Target, a bacterial tetratricopeptide repeat protein (possibly one domain of it): MSPGSRFRYDLFLPHPARQPGTVKRKTLSALAVSKQDHYNEGMELFAQDRLEEAIAAYQRALEDDPGYSDALHALAMTYAHQEKLDEAIEIGKRLIEVAPDDELAYTSLSIFYQQKGMIAEAEHIAAQARTLSWKRQLSDKKNSGDS
Starting binder, an 89-residue minibinder: MSEILEELRRIIREIRDNPDVPSDVVEDLIDIAEEMLEEAYESEDDEEKVERLLKRLLVILKGLAFMIPGGSPDSPINKRIRRIMRRRR

Backbone model:
């Protein structure tokens, strides 16, 4: 896979031989694959406890897509793992902005606040998470009947 | 796939049974992990959705294992999570 595709040397060189189909397809594919590849690399590094490298990989995913909620969540959790709670909270707030219906985002942010001793903030966010949990459980029951 | 999901279920149970799990919000996160696991079981025909759920689960569980006192790279839970994450690749 070819990550890192962006304006290549060809942005000022309209050569037909370089541009048809292949350049377009690789450019679109490289952008989509690039954020996923960076995120997956970060996940592998995080699993190996190579935390600084994982952070860098998640940040490259976010350069490709600043609203990539999975990368934001993994980044926040990695900061929290390093006890960098201010950074975890900052990223957690961004995560809620891009994924306001994601219960996991609110629960994670509440935990970061709690770990920092900011109990009022933790309780406020936890209430939002529980509202989303209740709504999702109602939705799951409708889709699967009684379970 | 179902072997990975069963191992994740065992890890979640071990985390919940840890006497140092401290708070209602951490239990909420464990509940979310269980719900994601059940959703993965229910969505096995949607490969992309299952892949996303598994990655989110592994981030949650590894974070929990490090947030609980005594968390370390050498803990049995963290070693099992590392193996699961490697098996996906």

The site runs along several helices of the target and the loops between them. Its greasy patches come from target residues such as Phe46, Ala47, Met43, Met77, Leu104 and Ile111. Acidic residues sit among them: Glu44, Asp49, Asp70, Asp102 and Glu103. Arg130 and Arg136 add positive charge at one end.

The starting binder met this surface mainly with helices 2 and 3. On helix 2, binder Val25, Leu29 and Ile32 covered the target's Ser110, Ile111, Thr107 and Leu104, while binder Asp28 paired with Arg130. On helix 3, binder Arg52 and Arg56 paired with Asp70, Lys55 reached Asn40, Val59 and Ile60 filled greasy spots, and Lys62 paired with Asp49. Helix 4 added Arg82 and Met85 near Ala47.

Nobody measured binding here: the structures and the effects described below are all a prediction model's output. Each variant was compared with the incumbent, meaning the best design up to that point.

The first variant was P69L, near the end of binder helix 3. It ranked better than the starting design and became the incumbent. Neither the old proline nor the new leucine held a steady contact with the target, so the contacts don't explain the gain. What changed locally was a larger, still greasy side chain beside the interface rather than in it.

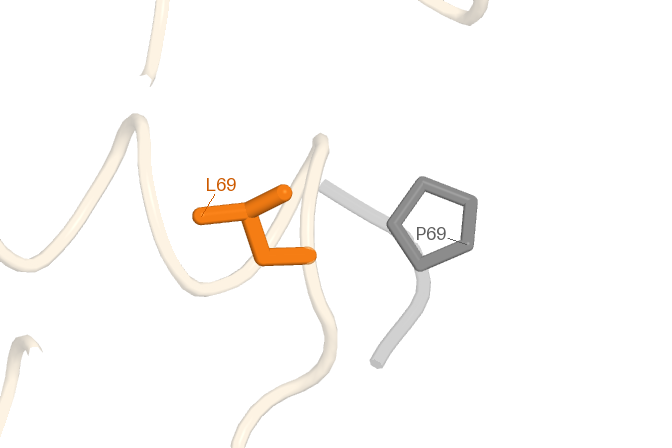
Close-up of P69L, with the old side chain in gray and the new one in orange; no target residue (these would be blue) is close enough to be drawn. The close-ups each come from a single predicted structure, whose polar contacts are dashed; the discussion ignores those that don't recur across predictions.

Next came K55T, in the middle of binder helix 3. By the model, this variant was far less likely to bind, and the incumbent stayed. Lys55 had rested against the target's Tyr39 and hydrogen-bonded to Asn40. Thr55 touched Tyr39 and Met43 but lost the bond to Asn40, probably because it is shorter and uncharged. Nearby, binder Arg52 and Arg56 also lost their salt bridges with Asp70, and Val59 its contact with Phe46.

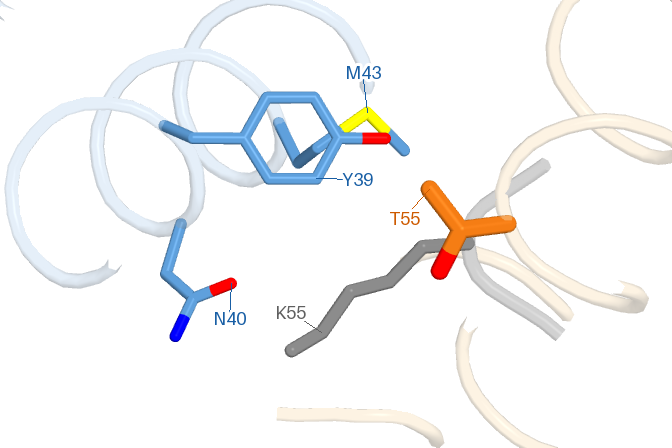
Close-up of K55T beside target residues Tyr39, Asn40 and Met43.

I32Q/M85V changed one residue on binder helix 2 and one on helix 4. The pair ranked about level with the incumbent, which was kept. Ile32 had covered Glu103, Leu104 and Thr107 on the target; Gln32 kept only Thr107, adding a hydrogen bond to it. Val85, smaller than methionine, still touched Ala47 but no longer Met43. The new polar bond may have offset some lost greasy contact, though the pair can't say how each mutation did alone.

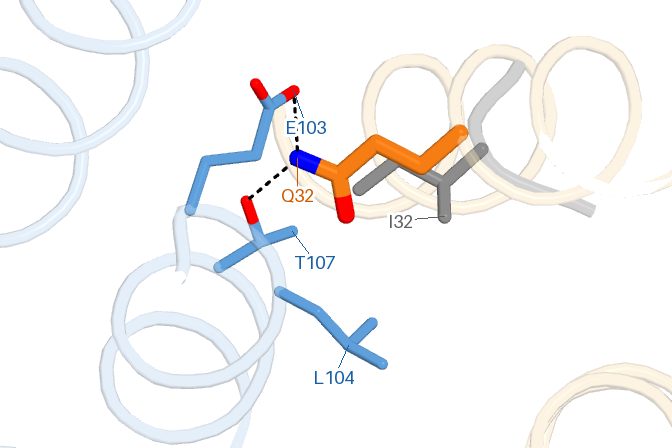
Close-up of I32Q beside target residues Glu103, Leu104 and Thr107.

D20N/V26I paired a loop position with the start of binder helix 2. The model saw no real difference, so the incumbent stood. Residue 20 had no steady contact with the target either as aspartate or as asparagine. At position 26, valine and isoleucine both lay against the target's Ile111, a modest change in size that kept the same greasy character.

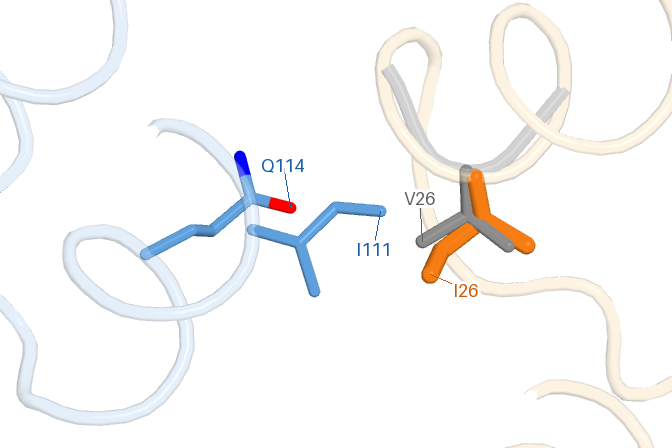
Close-up of V26I beside target residues Ile111 and Gln114.

G63S/R88L altered binder helix 3 and helix 4 together. This variant was more likely to bind, by the model, and took over as the incumbent. Ser63 grazed the target's Met77 just as Gly63 had, and residue 88 had no steady contact before or after. Elsewhere, binder Arg56 gained contact with Asp70 and Lys62 with His81, while Met67 lost Ile111. Those shifts don't clearly account for the gain, and nothing here separates the two mutations.

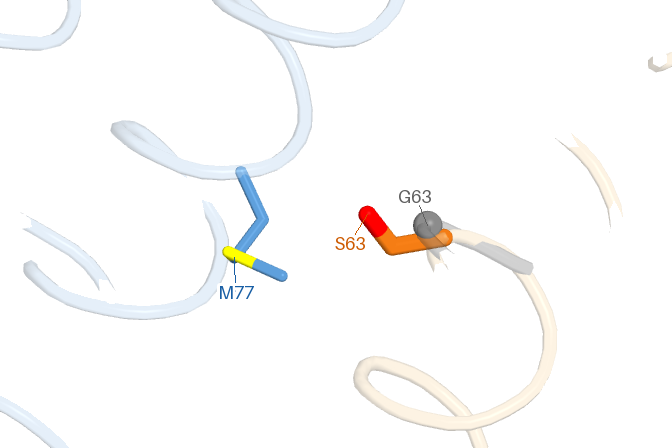
Close-up of G63S beside target residue Met77.

I60K put a charge on the inner face of binder helix 3. It ranked far worse, and the incumbent was retained. Ile60 had been set against the target's Leu104; the model could not place Lys60 with any confidence. The likely reason is polarity: a charged side chain is a poor replacement for a greasy one at a greasy contact.

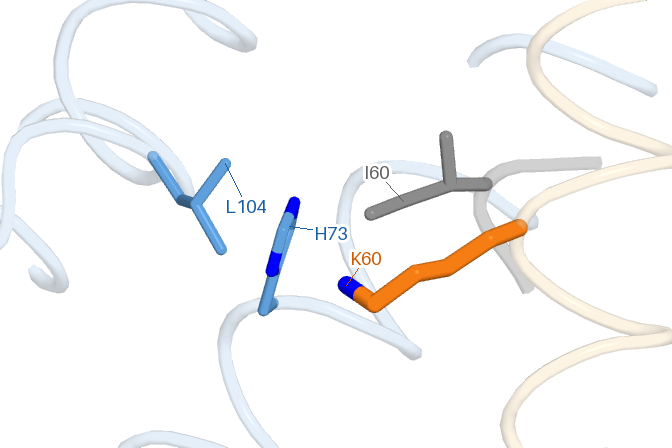
Close-up of I60K beside target residues His73 and Leu104.

V25L/I32Q made two changes on binder helix 2. Its rank was essentially unchanged, so the incumbent carried on. Leu25 kept Val25's contacts with Ser110 and Ile111 on the target and, being larger, also reached Gln114. Gln32 again gave up Glu103 and Leu104 while hydrogen-bonding to Thr107. Both positions seemed to accept these swaps, at least together.

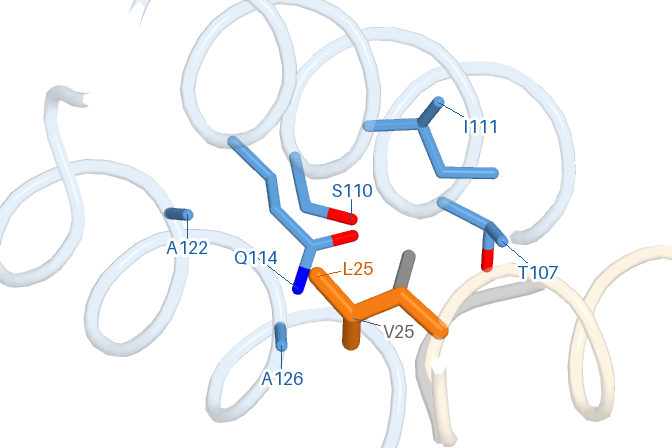
Close-up of V25L beside target residues Thr107, Ser110, Ile111, Gln114, Ala122 and Ala126.

V25H/M67T touched helix 2 and helix 3 of the binder. The model rated this variant less likely to bind, and the incumbent was kept. His25 picked up a hydrogen bond to the target's Ser110 and contacts with Gln114, Ala122 and Glu123, but lost Ile111. Thr67 lost the light touch Met67 had on Ile111 and Gln115. Less greasy cover around Ile111 may be the cause, though the two mutations can't be told apart.

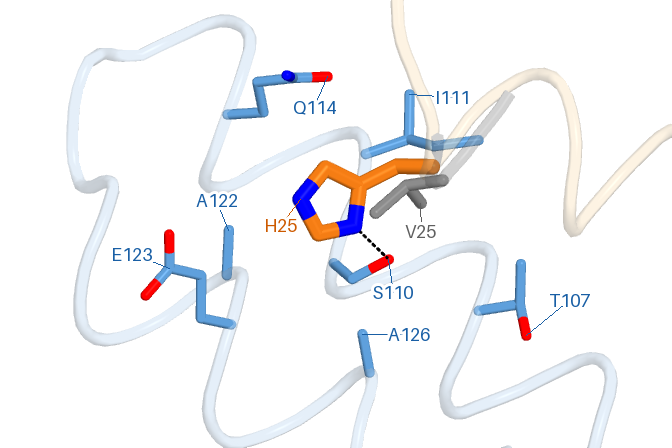
Close-up of V25H beside target residues Thr107, Ser110, Ile111, Gln114, Ala122, Glu123 and Ala126.

I32E tested an acid at that helix 2 position, on its own. It ranked worse than the incumbent, which remained in place. Glu32 still touched Leu104 and Thr107 on the target and even hydrogen-bonded to Thr107, but it also sat close to Glu103. Two negative charges side by side repel, and that is the likeliest reason for the drop.

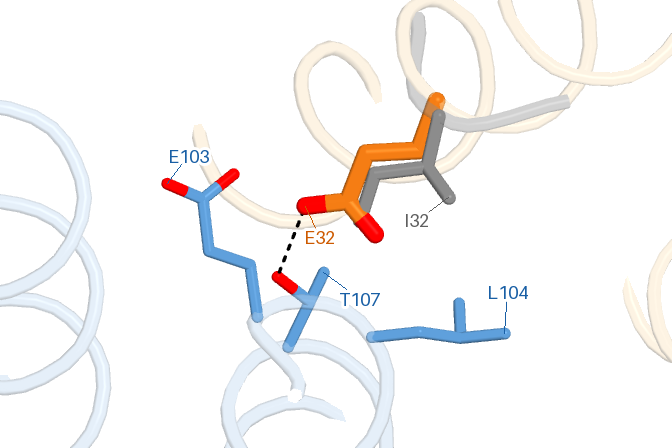
Close-up of I32E beside target residues Glu103, Leu104 and Thr107.

L29E/M67L combined another acid on binder helix 2 with a greasy swap on helix 3. The variant came out about even, and the incumbent was not replaced. Leu29 had covered Thr107 and Ile111 on the target. Glu29 kept Ile111, added Leu104, and hydrogen-bonded to Thr107 and Ser108, including Ser108's backbone. Those polar partners may have paid for the buried charge. Leu67 rested on Gln115, and its share in the result is unknown.

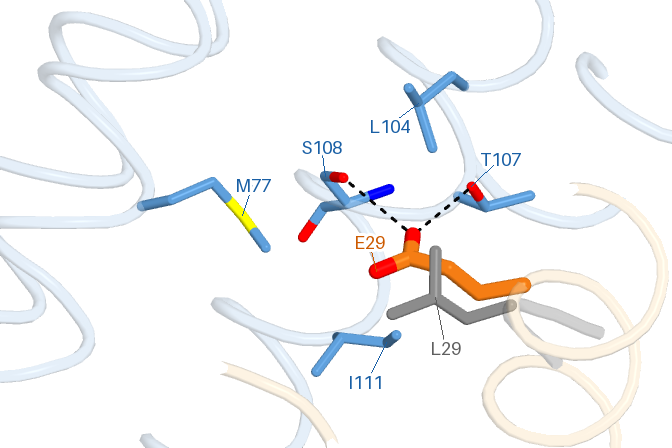
Close-up of L29E beside target residues Met77, Leu104, Thr107, Ser108 and Ile111.

I32Q then appeared alone. No meaningful change was predicted, and the incumbent held. Gln32 kept the target's Leu104 and Thr107, hydrogen-bonded to Thr107, and dropped only Glu103. Set beside I32E, this suggests that the negative charge, rather than polarity as such, was the trouble next to Glu103.

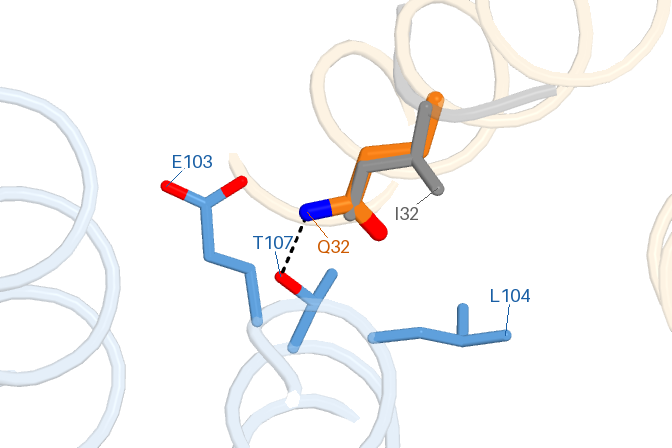
Close-up of I32Q, made as a single mutation, beside target residues Glu103, Leu104 and Thr107.

K62Y/F66Q changed two neighbors on binder helix 3. This variant was far less likely to bind, by the model, so the incumbent stayed. Tyr62 still covered Phe46, Ala47 and His81 on the target, but it has no positive charge and the salt bridge with Asp49 was gone. Gln66 kept His81 and added a hydrogen bond to it. Binder Arg82 lost its own pairing with Asp49, and Val59 lost Met43 and Phe46. Lost charge pairing at Asp49 is a plausible cause, but F66Q may have contributed.

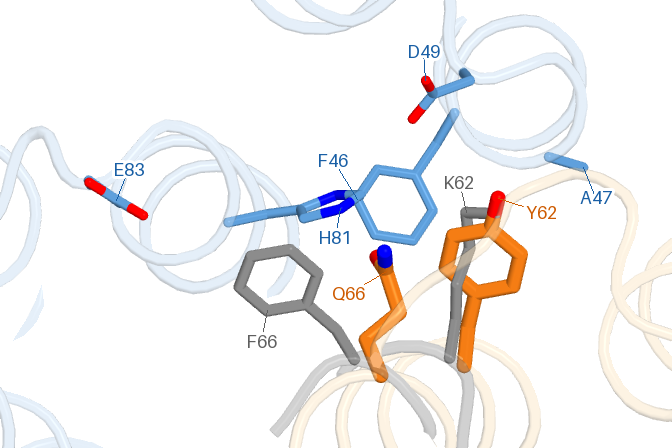
Close-up of K62Y and F66Q beside target residues Phe46, Ala47, Asp49, His81 and Glu83.

K55I/F66Y also fell on binder helix 3. It ranked far below the incumbent, which was kept. Ile55 traded the hydrogen bond to the target's Asn40 for contact with Met43. Tyr66 kept His81 and gained hydrogen bonds to Glu83 and to the backbone of His81. As with K55T, the lysine's polar reach to Asn40 was lost, which may explain the drop, although this pair alone doesn't prove it.

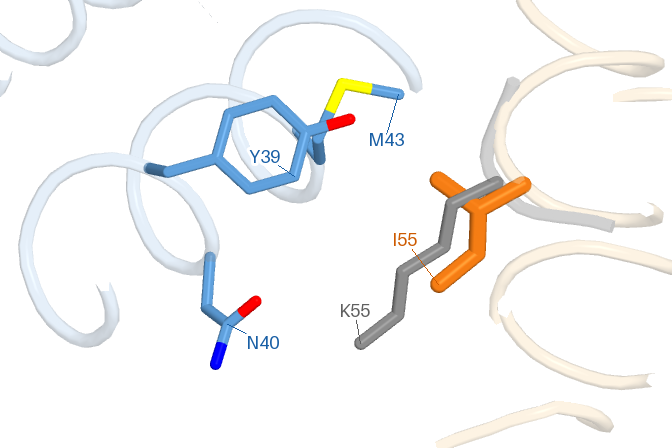
Close-up of K55I beside target residues Tyr39, Asn40 and Met43.

V26I came back as a single mutation on binder helix 2. The model again called it a near tie, and the incumbent stood. Val26 had only grazed the target's Ile111, and the larger Ile26 made fuller contact. That extra greasy contact did not translate into a better predicted rank.

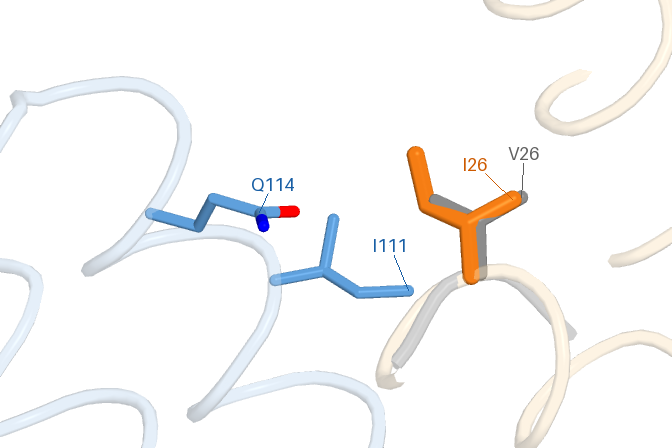
Close-up of V26I, made as a single mutation, beside target residues Ile111 and Gln114.

V25L was likewise tried by itself. It performed much like the incumbent, so nothing was carried forward. Leu25 kept the target's Ser110 and gained Gln114 but let go of Ile111. One contact replaced another, and both side chains are greasy, which fits a flat result.

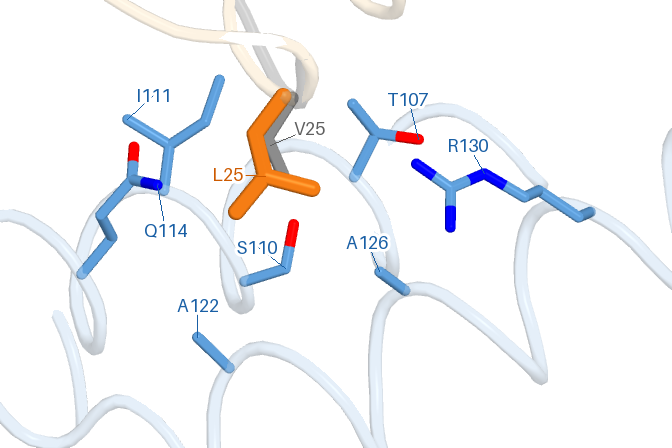
Close-up of V25L, made as a single mutation, beside target residues Thr107, Ser110, Ile111, Gln114, Ala122, Ala126 and Arg130.

F66Y/R82E joined helix 3 to helix 4 of the binder. There was little to choose between this variant and the incumbent, which was retained. Tyr66 kept His81 on the target and added a hydrogen bond to Glu83. Glu82 still touched Ala47 and Gln48 but lost the salt bridge with Asp49, as a reversed charge must. Binder Lys62 was not reported to lose its own bridge to Asp49, which may have softened the effect.

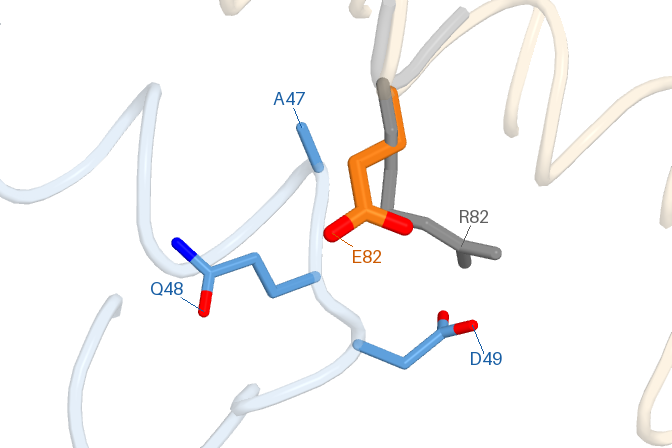
Close-up of R82E beside target residues Ala47, Gln48 and Asp49.

The best design overall was therefore the starting binder with P69L, G63S and R88L, predicted to rank better than where it began: MSEILEELRRIIREIRDNPDVPSDVVEDLIDIAEEMLEEAYESEDDEEKVERLLKRLLVILKSLAFMILGGSPDSPINKRIRRIMRRLR

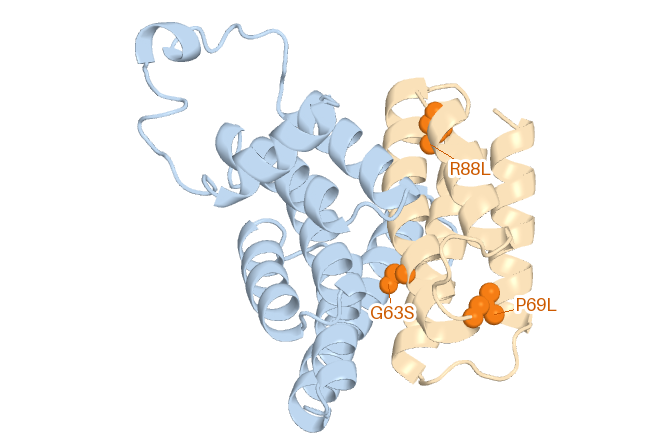
The whole final complex, with the target in pale blue, the binder in pale orange and the side chains that differ from the start as orange spheres.

For this target, the predictions favor a binder whose helix 3 carries the interface. Position 55 wants lysine: both replacements, threonine alone and isoleucine alongside F66Y, ranked far worse and lost the bond to Asn40. F66Y is the less likely culprit, since it was tolerated beside R82E. Position 60 wants a greasy side chain against Leu104, and lysine there is one to avoid. Position 62 probably wants its positive charge for Asp49, though that rests on a double mutation. Arg52 and Arg56 suit Asp70 by charge but were never mutated.

Helix 2 looks more forgiving. Position 25 accepted valine or leucine; histidine is doubtful, having been tried only with M67T. Position 26 accepted valine or isoleucine. Position 32 took isoleucine or glutamine, but glutamate is best avoided beside Glu103. An acid at 29 was tolerated alongside M67L, where it found hydrogen-bonding partners, so a negative charge is not ruled out everywhere.

Finally, all three mutations that were kept sit at positions with little or no direct contact with the target. The predictions favor leaving the key contacts alone and looking for gains around them, even where the contacts can't say why those gains appear.